# Mutating a nanobody against a Eurotiales hydantoinase/oxoprolinase N-terminal domain-containing protein

Target sequence, possibly one domain of the protein: MATTGRGIRVAIDRGGTFTDCIGNPGTGKLEDDIVIKLLSEDPENYDDAPLEGIRRLLSKFTGRNIRRGNR

Starting nanobody (VHH): QVQLVESGGGLVQAGGSLRLSCAASGFTLSNAHVWWYRQAPGKEREWVAAITPSGSGTWYADSVKGRFTISRDNAKNTVYLQMNSLKPEDTAVYYCNVAAKNPYGYYDDYWGQGTQVTVSA

Backbone model:
């Protein structure tokens, strides 16, 4: 079994104001990347920008509604 | 402005087939991630199928594997959902969801208004 659907990759570039979250759905092709920009601090919507970016990308790529921690 | 229009819904008997279309204006779908979702009355919207810009990545919910096929025709700027062996449980409004690159290089989500699929016994 040489190929899996588990090749999802996420990279986080955390800045002071903005956090960029880059995801690939497991194809390894650059053209299949998604880039999301989040505020590094947005306490009304999430506690941790990197974690929120990962959650959004995984929800899209796995087809599962990955819920945030209980708030 | 990105605009998405789903079409191809309707009333069909169980065991039948329909092909849904998601046509985009305002951008080229060849650069977009496309998902199909559906929502039955009283239920949460659920993911059905996905296709990547390259076309090399396709995924399906377990409930539709083997019956539904997502495809893209970049020349027509359209994504399709071929639905075969339809069941009453497939009755829902079907939505096209697109992640499209904005002018600043980031991806935004867009949703169509939906097309009704009704599968009768």
């Amino acid at each position: 079994m040489a190929t899996t659907g588990r090749g999802i990759r996420v990279a986080i570039d955390r800045g002071g104001t903005f956090t960029d979250c880059i995801g690939n759905p497991g194809t390894g092709k650059l053209e299949d990347d998604i880039v999301i920009k989040l505020l590094s601090e947005d306490p009304e919507n999430y506690d941790d920008a990197p974690l929120e970016g990962i959650r959004r990308l995984l929800s899209k790529f796995t087809g599962r509604n990955i819920r945030r921690g209980n708030r | 402005q990105v605009q998405l229009v789903e079409s191809g819904g309707g009333l069909v008997q169980a065991g039948g087939s329909l092909r849904l279309s998601c046509a985009a204006s305002g951008f080229t779908l060849s650069n977009a991630h496309v998902w199909w979702y559906r929502q039955a009355p009283g239920k949460e919207r659920e993911w059905v199928a996905a296709i990547t810009p390259s076309g090399s990545g396709t995924w399906y919910a377990d409930s539709v594997k083997g019956r539904f096929t997502i495809s893209r025709d970049n020349a027509k700027n359209t994504v399709y959902l071929q639905m075969n062996s339809l069941k009453p449980e497939d009755t829902a409004v079907y939505y096209c969801n697109v992640a499209a690159k904005n002018p600043y290089g980031y991806y935004d989500d867009y949703w169509g208004q939906g097309t009704q699929v009704t599968v009768s016994a």

The starting binder's CDR2 sat on the target loop around Pro25, Glu31 and Asp32, while CDR3 ran along the strand carrying Ile34, Val35 and Lys37. Binder Trp35, Asn97 and Asp109 converged on target Lys60. Numbering is sequential along each chain and follows no antibody scheme.

All structures and binding effects here were computed, not measured. Each mutant of the binder was made from, and compared with, the best design so far, called the template.

## 1. p.Ser54Lys and p.Tyr106Glu

This pair reduced predicted binding. Binder Ser54 had hydrogen-bonded to target Asp32, and Tyr106 had bonded to target Asp20 while lying against Val35 and Lys37. The mutant had no reliable pose. Glutamate near Asp20 could be repelled, but either mutation might have been responsible.

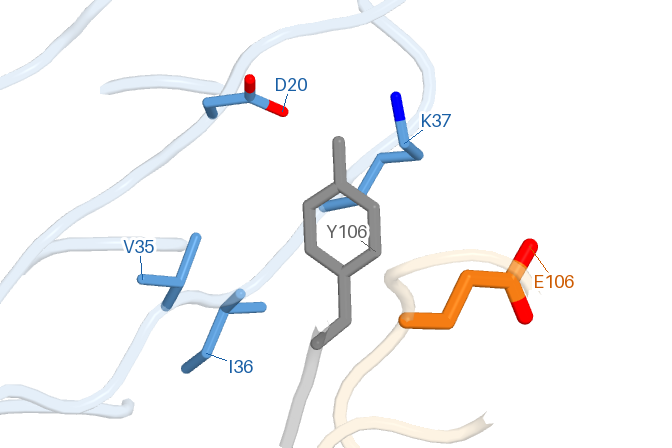
p.Tyr106Glu laid onto the template's pose, with the old side chain gray, the new one orange, and target Asp20, Val35 and Lys37 blue. These views use one predicted model apiece and draw its polar contacts as dashes; the text follows the consensus of the predictions, so the two can differ.

## 2. p.Pro53Asp and p.Ser54Trp

The computed effect was unfavorable. In CDR2, Pro53 had rested on target Asp32, and Ser54 on Glu31. The mutant could not be placed confidently. Plausibly, aspartate put negative charge beside an acidic loop, while tryptophan removed a small hydrogen-bonding hydroxyl.

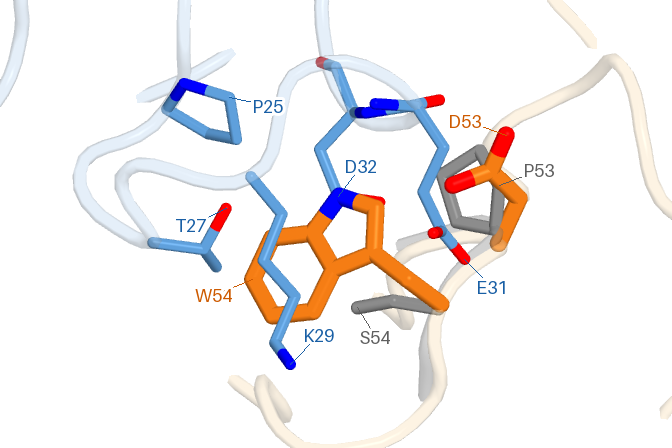
p.Pro53Asp and p.Ser54Trp laid onto the template's pose, near target Pro25, Glu31 and Asp32.

## 3. p.Ser56Thr and p.Tyr107Ile

Binding was predicted to weaken. Ser56 in CDR2 had only grazed the target loop, whereas Tyr107 in CDR3 had lain against target Ile34 and Val35, pairing backbones with the latter. Both replacements branch near the backbone and can restrict its shape, but no dependable pose emerged to show a cause.

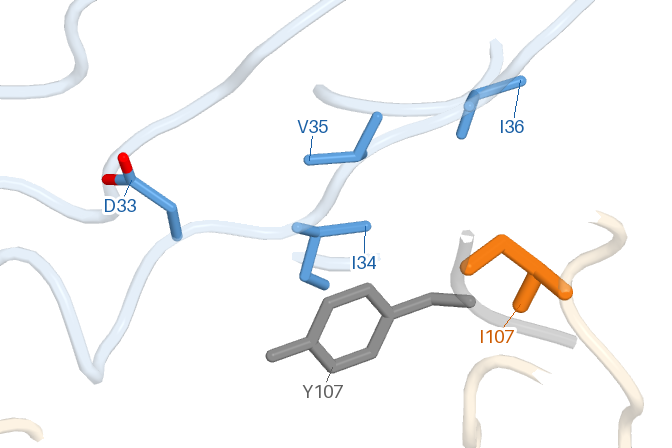
p.Tyr107Ile beside target Asp33, Ile34, Val35 and Ile36.

## 4. p.Ser54Val and p.Tyr107Arg

These mutations made the nanobody a poorer predicted binder, with an uncertain pose. Valine could not reproduce the serine hydroxyl's bond to target Asp32, and arginine would bring a charge near hydrophobic Ile34 and Val35. Either could have mattered.

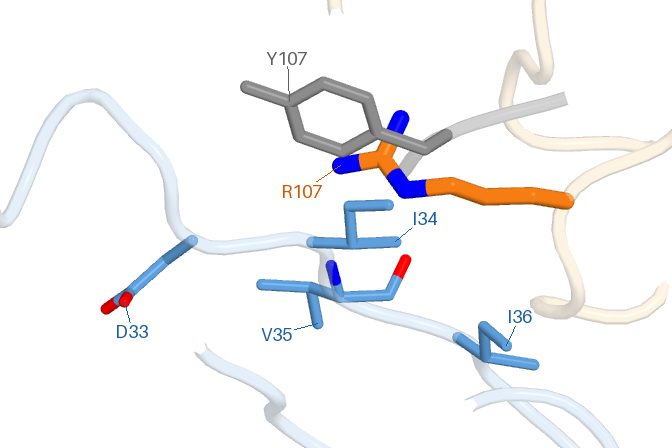
p.Tyr107Arg laid onto the template's pose, along target Asp33 to Ile36.

## 5. p.Trp35Ile and p.Ser54Val

Relative to the template, this mutant lowered expected binding. Binder Trp35 had leaned on target Lys60 and hydrogen-bonded to its backbone. Neither isoleucine nor valine has a side-chain donor, so the holds on Lys60 and Asp32 may both have suffered, although the new contacts could not be established.

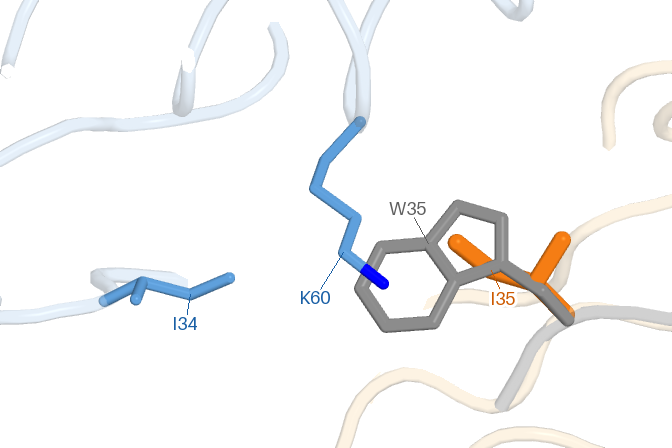
p.Trp35Ile laid onto the template's pose, near target Ile34 and Lys60.

## 6. p.Gly57Val and p.Tyr107Trp

The pair was unfavorable for modelled binding. Gly57 in CDR2 had just brushed target Thr27. Valine may have constrained that loop, or tryptophan may have fitted poorly against the target strand. Without a trustworthy pose, both remained guesses.

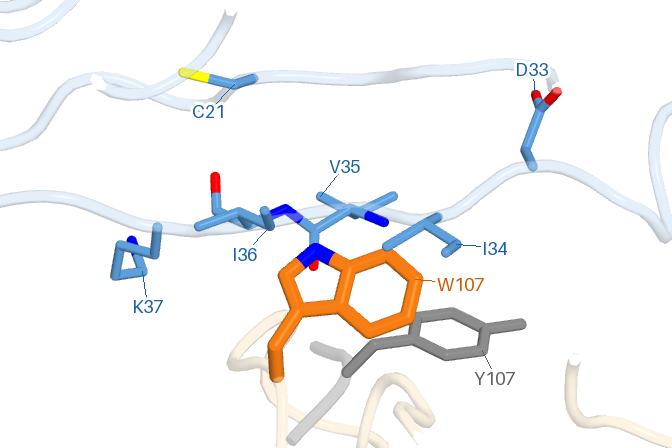
p.Tyr107Trp laid onto the template's pose, beside target Cys21 and Asp33 to Lys37.

## 7. p.Asn31Thr and p.Tyr107Ser

Predicted binding improved greatly, and this mutant became the template. Position 31 in CDR1 had no stable target contact before or after. Binder Ser107 gave up the tyrosine's packing but kept the backbone pairing with target Val35 and added a side-chain hydrogen bond to that backbone.

Elsewhere, binder Trp35 gained contact with target Ile34 and binder Lys101 bonded to the Asp33 backbone, while binder Thr52 lost its bond to Asp32. A small hydroxyl side chain may have let CDR3 settle better on the strand edge, though a contribution from Thr31 could not be excluded.

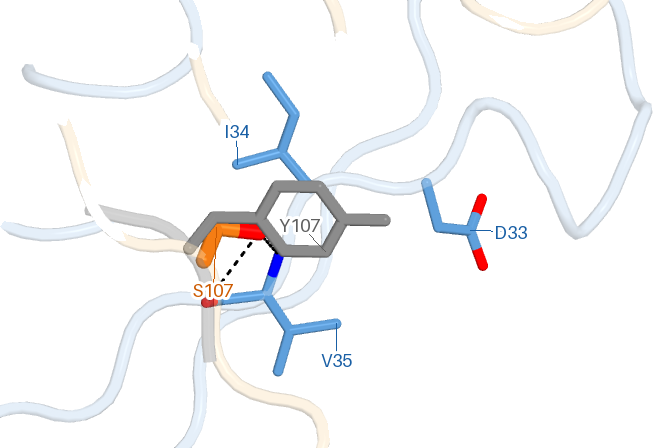
p.Tyr107Ser beside target Asp33, Ile34 and Val35.

## 8. p.Pro53Thr and p.Gly57Leu

With these CDR2 mutations, the nanobody was expected to bind worse. Thr53 traded proline's packing against target Asp32 for hydrogen bonds to Glu31 and Asp32, Leu57 reached target Thr27, and binder Ala99 met Ile34. The added contacts did not explain the loss. Proline and glycine may have been supporting the loop's shape.

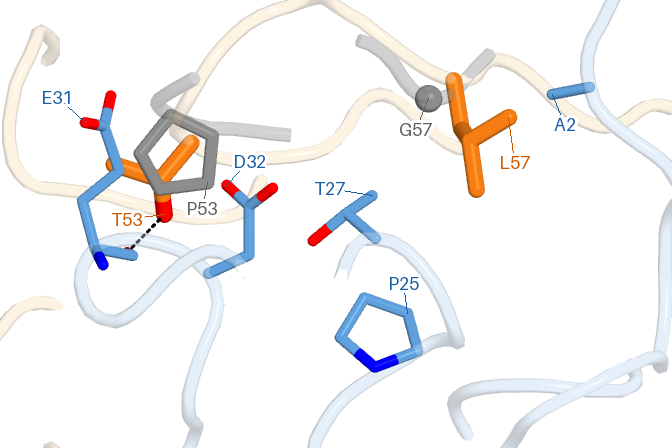
p.Pro53Thr and p.Gly57Leu near target Thr27, Glu31 and Asp32.

## 9. p.Ala99Tyr

This single mutation sharply reduced predicted binding. Ala99 in CDR3 had made only glancing contact with target Ile34, and the mutant had no convincing pose. The much larger ring was presumably hard to accommodate in this template.

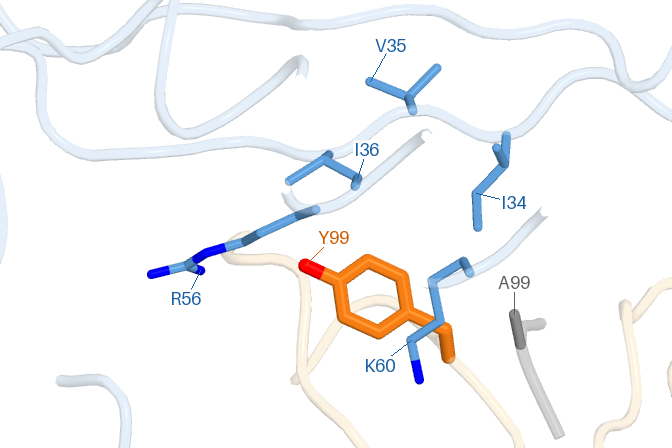
p.Ala99Tyr near target Ile34, Arg56 and Lys60.

## 10. p.Thr52Ile and p.Ser54Gly

The computed effect was strongly unfavorable. Binder Thr52 had packed against target Asp32, and Ser54 had hydrogen-bonded to it. Ile52 hardly reached it, Gly54 made no lasting contact, the pose shifted, and binder His33 lost its packing there too. Stripping the hydroxyls from these CDR2 positions probably left the carboxylate without suitable partners.

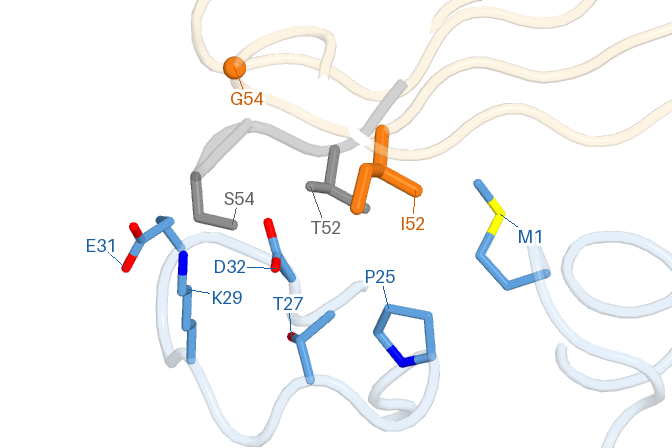
p.Thr52Ile and p.Ser54Gly near target Thr27, Glu31 and Asp32.

## 11. p.His33Met and p.Trp35Gln

Binding was predicted to be much weaker than the template's. In CDR1, His33 had touched target Pro25, Asp32 and Ile34 and bonded to the Asp32 backbone, whereas Met33 lay against Phe61. Gln35 bonded to the target's Ser59 and Lys60 backbones but lacked tryptophan's contact with Ile34.

Despite some new contacts elsewhere, binder Tyr37 and Trp47 lost their bonds to Lys60, and Tyr106 switched from target Asp20 to Lys37. Flexible chains apparently substituted poorly for one or both rings.

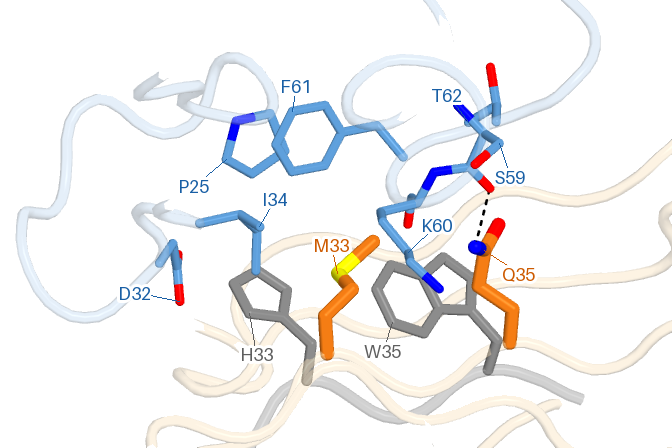
p.His33Met and p.Trp35Gln among target Asp32, Ile34, Ser59, Lys60 and Phe61.

## 12. p.Ala50Tyr

This mutation made the nanobody a better predicted binder and was carried forward. Ala50 in CDR2 had made no consistent contact, but Tyr50 packed against target Pro25 and Phe61. Aromatic rings suit both proline and phenylalanine, so it probably filled unused space between them.

Binder His33 also gained a bond to the target's Asp33 backbone, framework Trp47 met target Thr62, and binder Thr52 recovered its bond to Asp32.

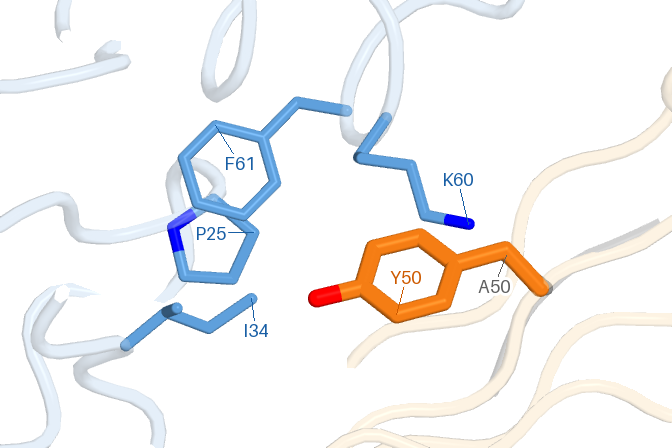
p.Ala50Tyr with target Pro25, Ile34, Lys60 and Phe61.

## 13. p.Tyr50Ala and p.Ser107Asn

This mutant cut expected binding severely. Restoring binder Ala50 removed the packing against target Pro25 and Phe61, and the recent His33 and Trp47 gains disappeared. Binder Asn107 kept serine's bonds to target Val35 and added contact with Ile34, yet neighboring Tyr106 lost its bond to Asp20. Given mutant 12, the reversion likely explained part of the drop, while asparagine's share remained unknown.

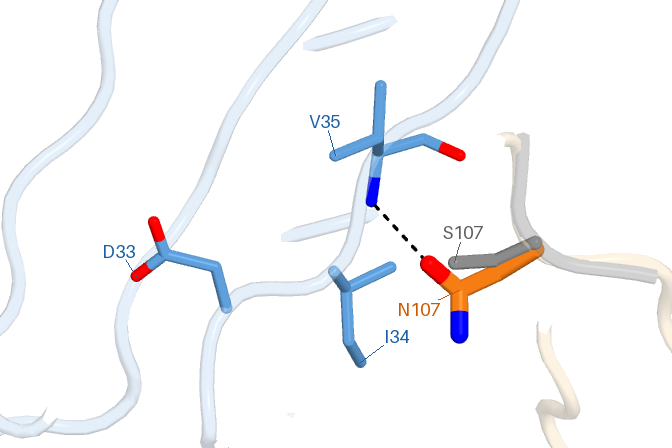
p.Ser107Asn beside target Asp33, Ile34 and Val35.

## 14. p.Ala32Pro and p.Asp109Glu

The effect on modelled binding was favorable, and both mutations joined the template. Asp109 in CDR3, originally salt-bridged to target Lys60, had by now only marginal contact with it. Glu109 formed the bridge again, plausibly through its extra methylene of reach.

Position 32 in CDR1 had no steady contact as either residue, although proline may have helped by stiffening the loop. The gain came despite binder His33 losing its bond to the backbone of target Asp32.

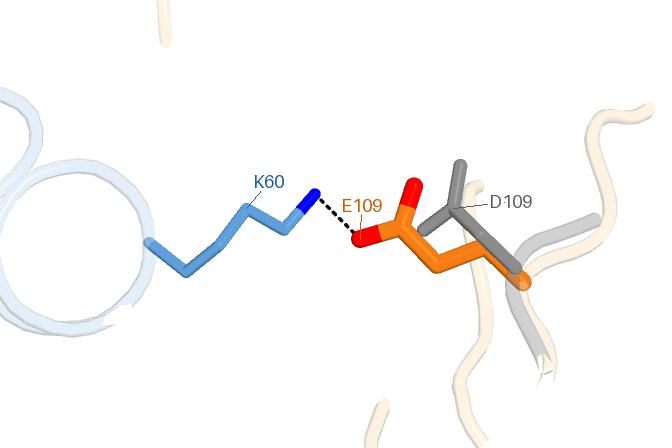
p.Asp109Glu beside target Lys60.

## 15. p.Ser56Ala

Predicted binding was essentially unchanged, so the template stayed. Binder Ser56 had skimmed target Thr27, Lys29 and Asp32. In the mutant, Ala56 and Ser54 both rested against Lys29. Neither the lost hydroxyl nor the added packing seemed to count for much.

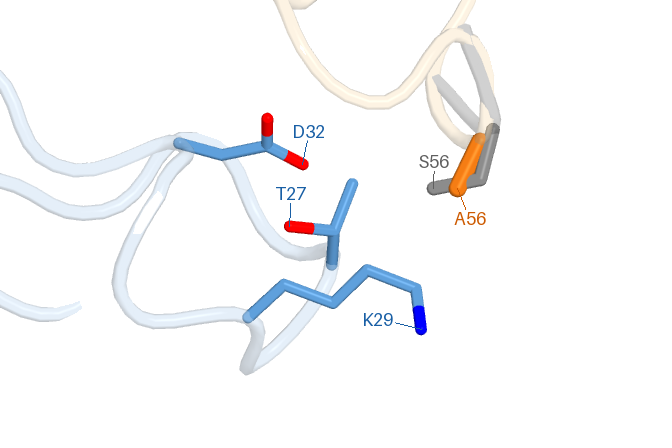
p.Ser56Ala near target Thr27, Lys29 and Asp32.

## 16. p.Ser56Ala and p.Ala99Tyr

The nanobody was predicted to bind about the same, and neither mutation was kept. Binder Ala56 again met target Lys29, while Tyr99 packed against target Ile34 and Lys60, where alanine had lacked stable contact.

The tyrosine that was so costly in mutant 9 was therefore tolerated here. The binder now also carried Pro32, Tyr50, Ala56 and Glu109, but the contacts did not reveal which made the difference.

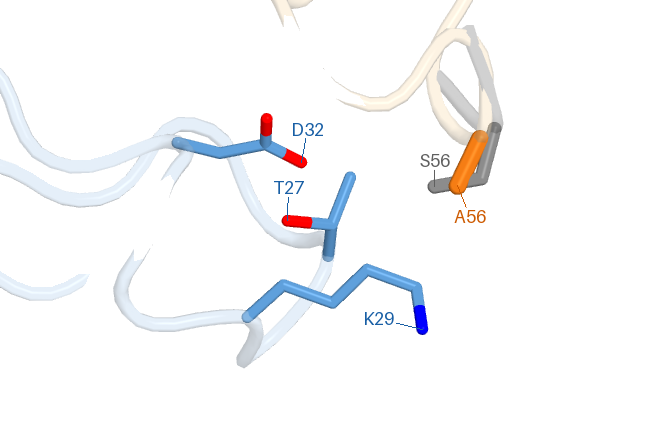
p.Ser56Ala in the double mutant, near target Thr27, Lys29 and Asp32.

## What the target wants from a binder

The best design overall was mutant 14: QVQLVESGGGLVQAGGSLRLSCAASGFTLSTPHVWWYRQAPGKEREWVAYITPSGSGTWYADSVKGRFTISRDNAKNTVYLQMNSLKPEDTAVYYCNVAAKNPYGYSDEYWGQGTQVTVSA

It carried p.Asn31Thr, p.Ala32Pro, p.Ala50Tyr, p.Tyr107Ser and p.Asp109Glu. Its interface was confidently modelled, and its predicted binding was far better than the starting design's.

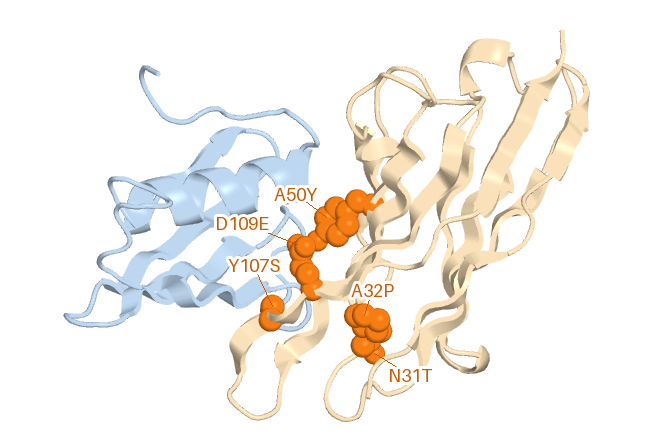
The final complex, with the target pale blue, the binder pale orange and the side chains changed from the start as orange spheres.

The predictions favored an aromatic ring at binder position 50 against target Pro25 and Phe61, the only gain traced to a single mutation. Along the target strand they favored designs with small, polar Ser107 bonding to the Val35 backbone and Tyr106 reaching Asp20. Target Lys60 was best served by binder Trp35, Tyr37, Trp47 and Asn97, with a long acidic side chain at 109. At the target's acidic loop, the preferred arrangement kept binder His33, Pro53 and the small hydroxyl side chains of Thr52 and Ser54.

The predictions argued against removing those hydroxyls, replacing the rings at binder positions 33 and 35, or enlarging Gly57, although all that evidence came from paired mutations. Bulk at position 99 was harmful or neutral depending on the surrounding sequence, and extra contacts alone did not guarantee better predicted binding.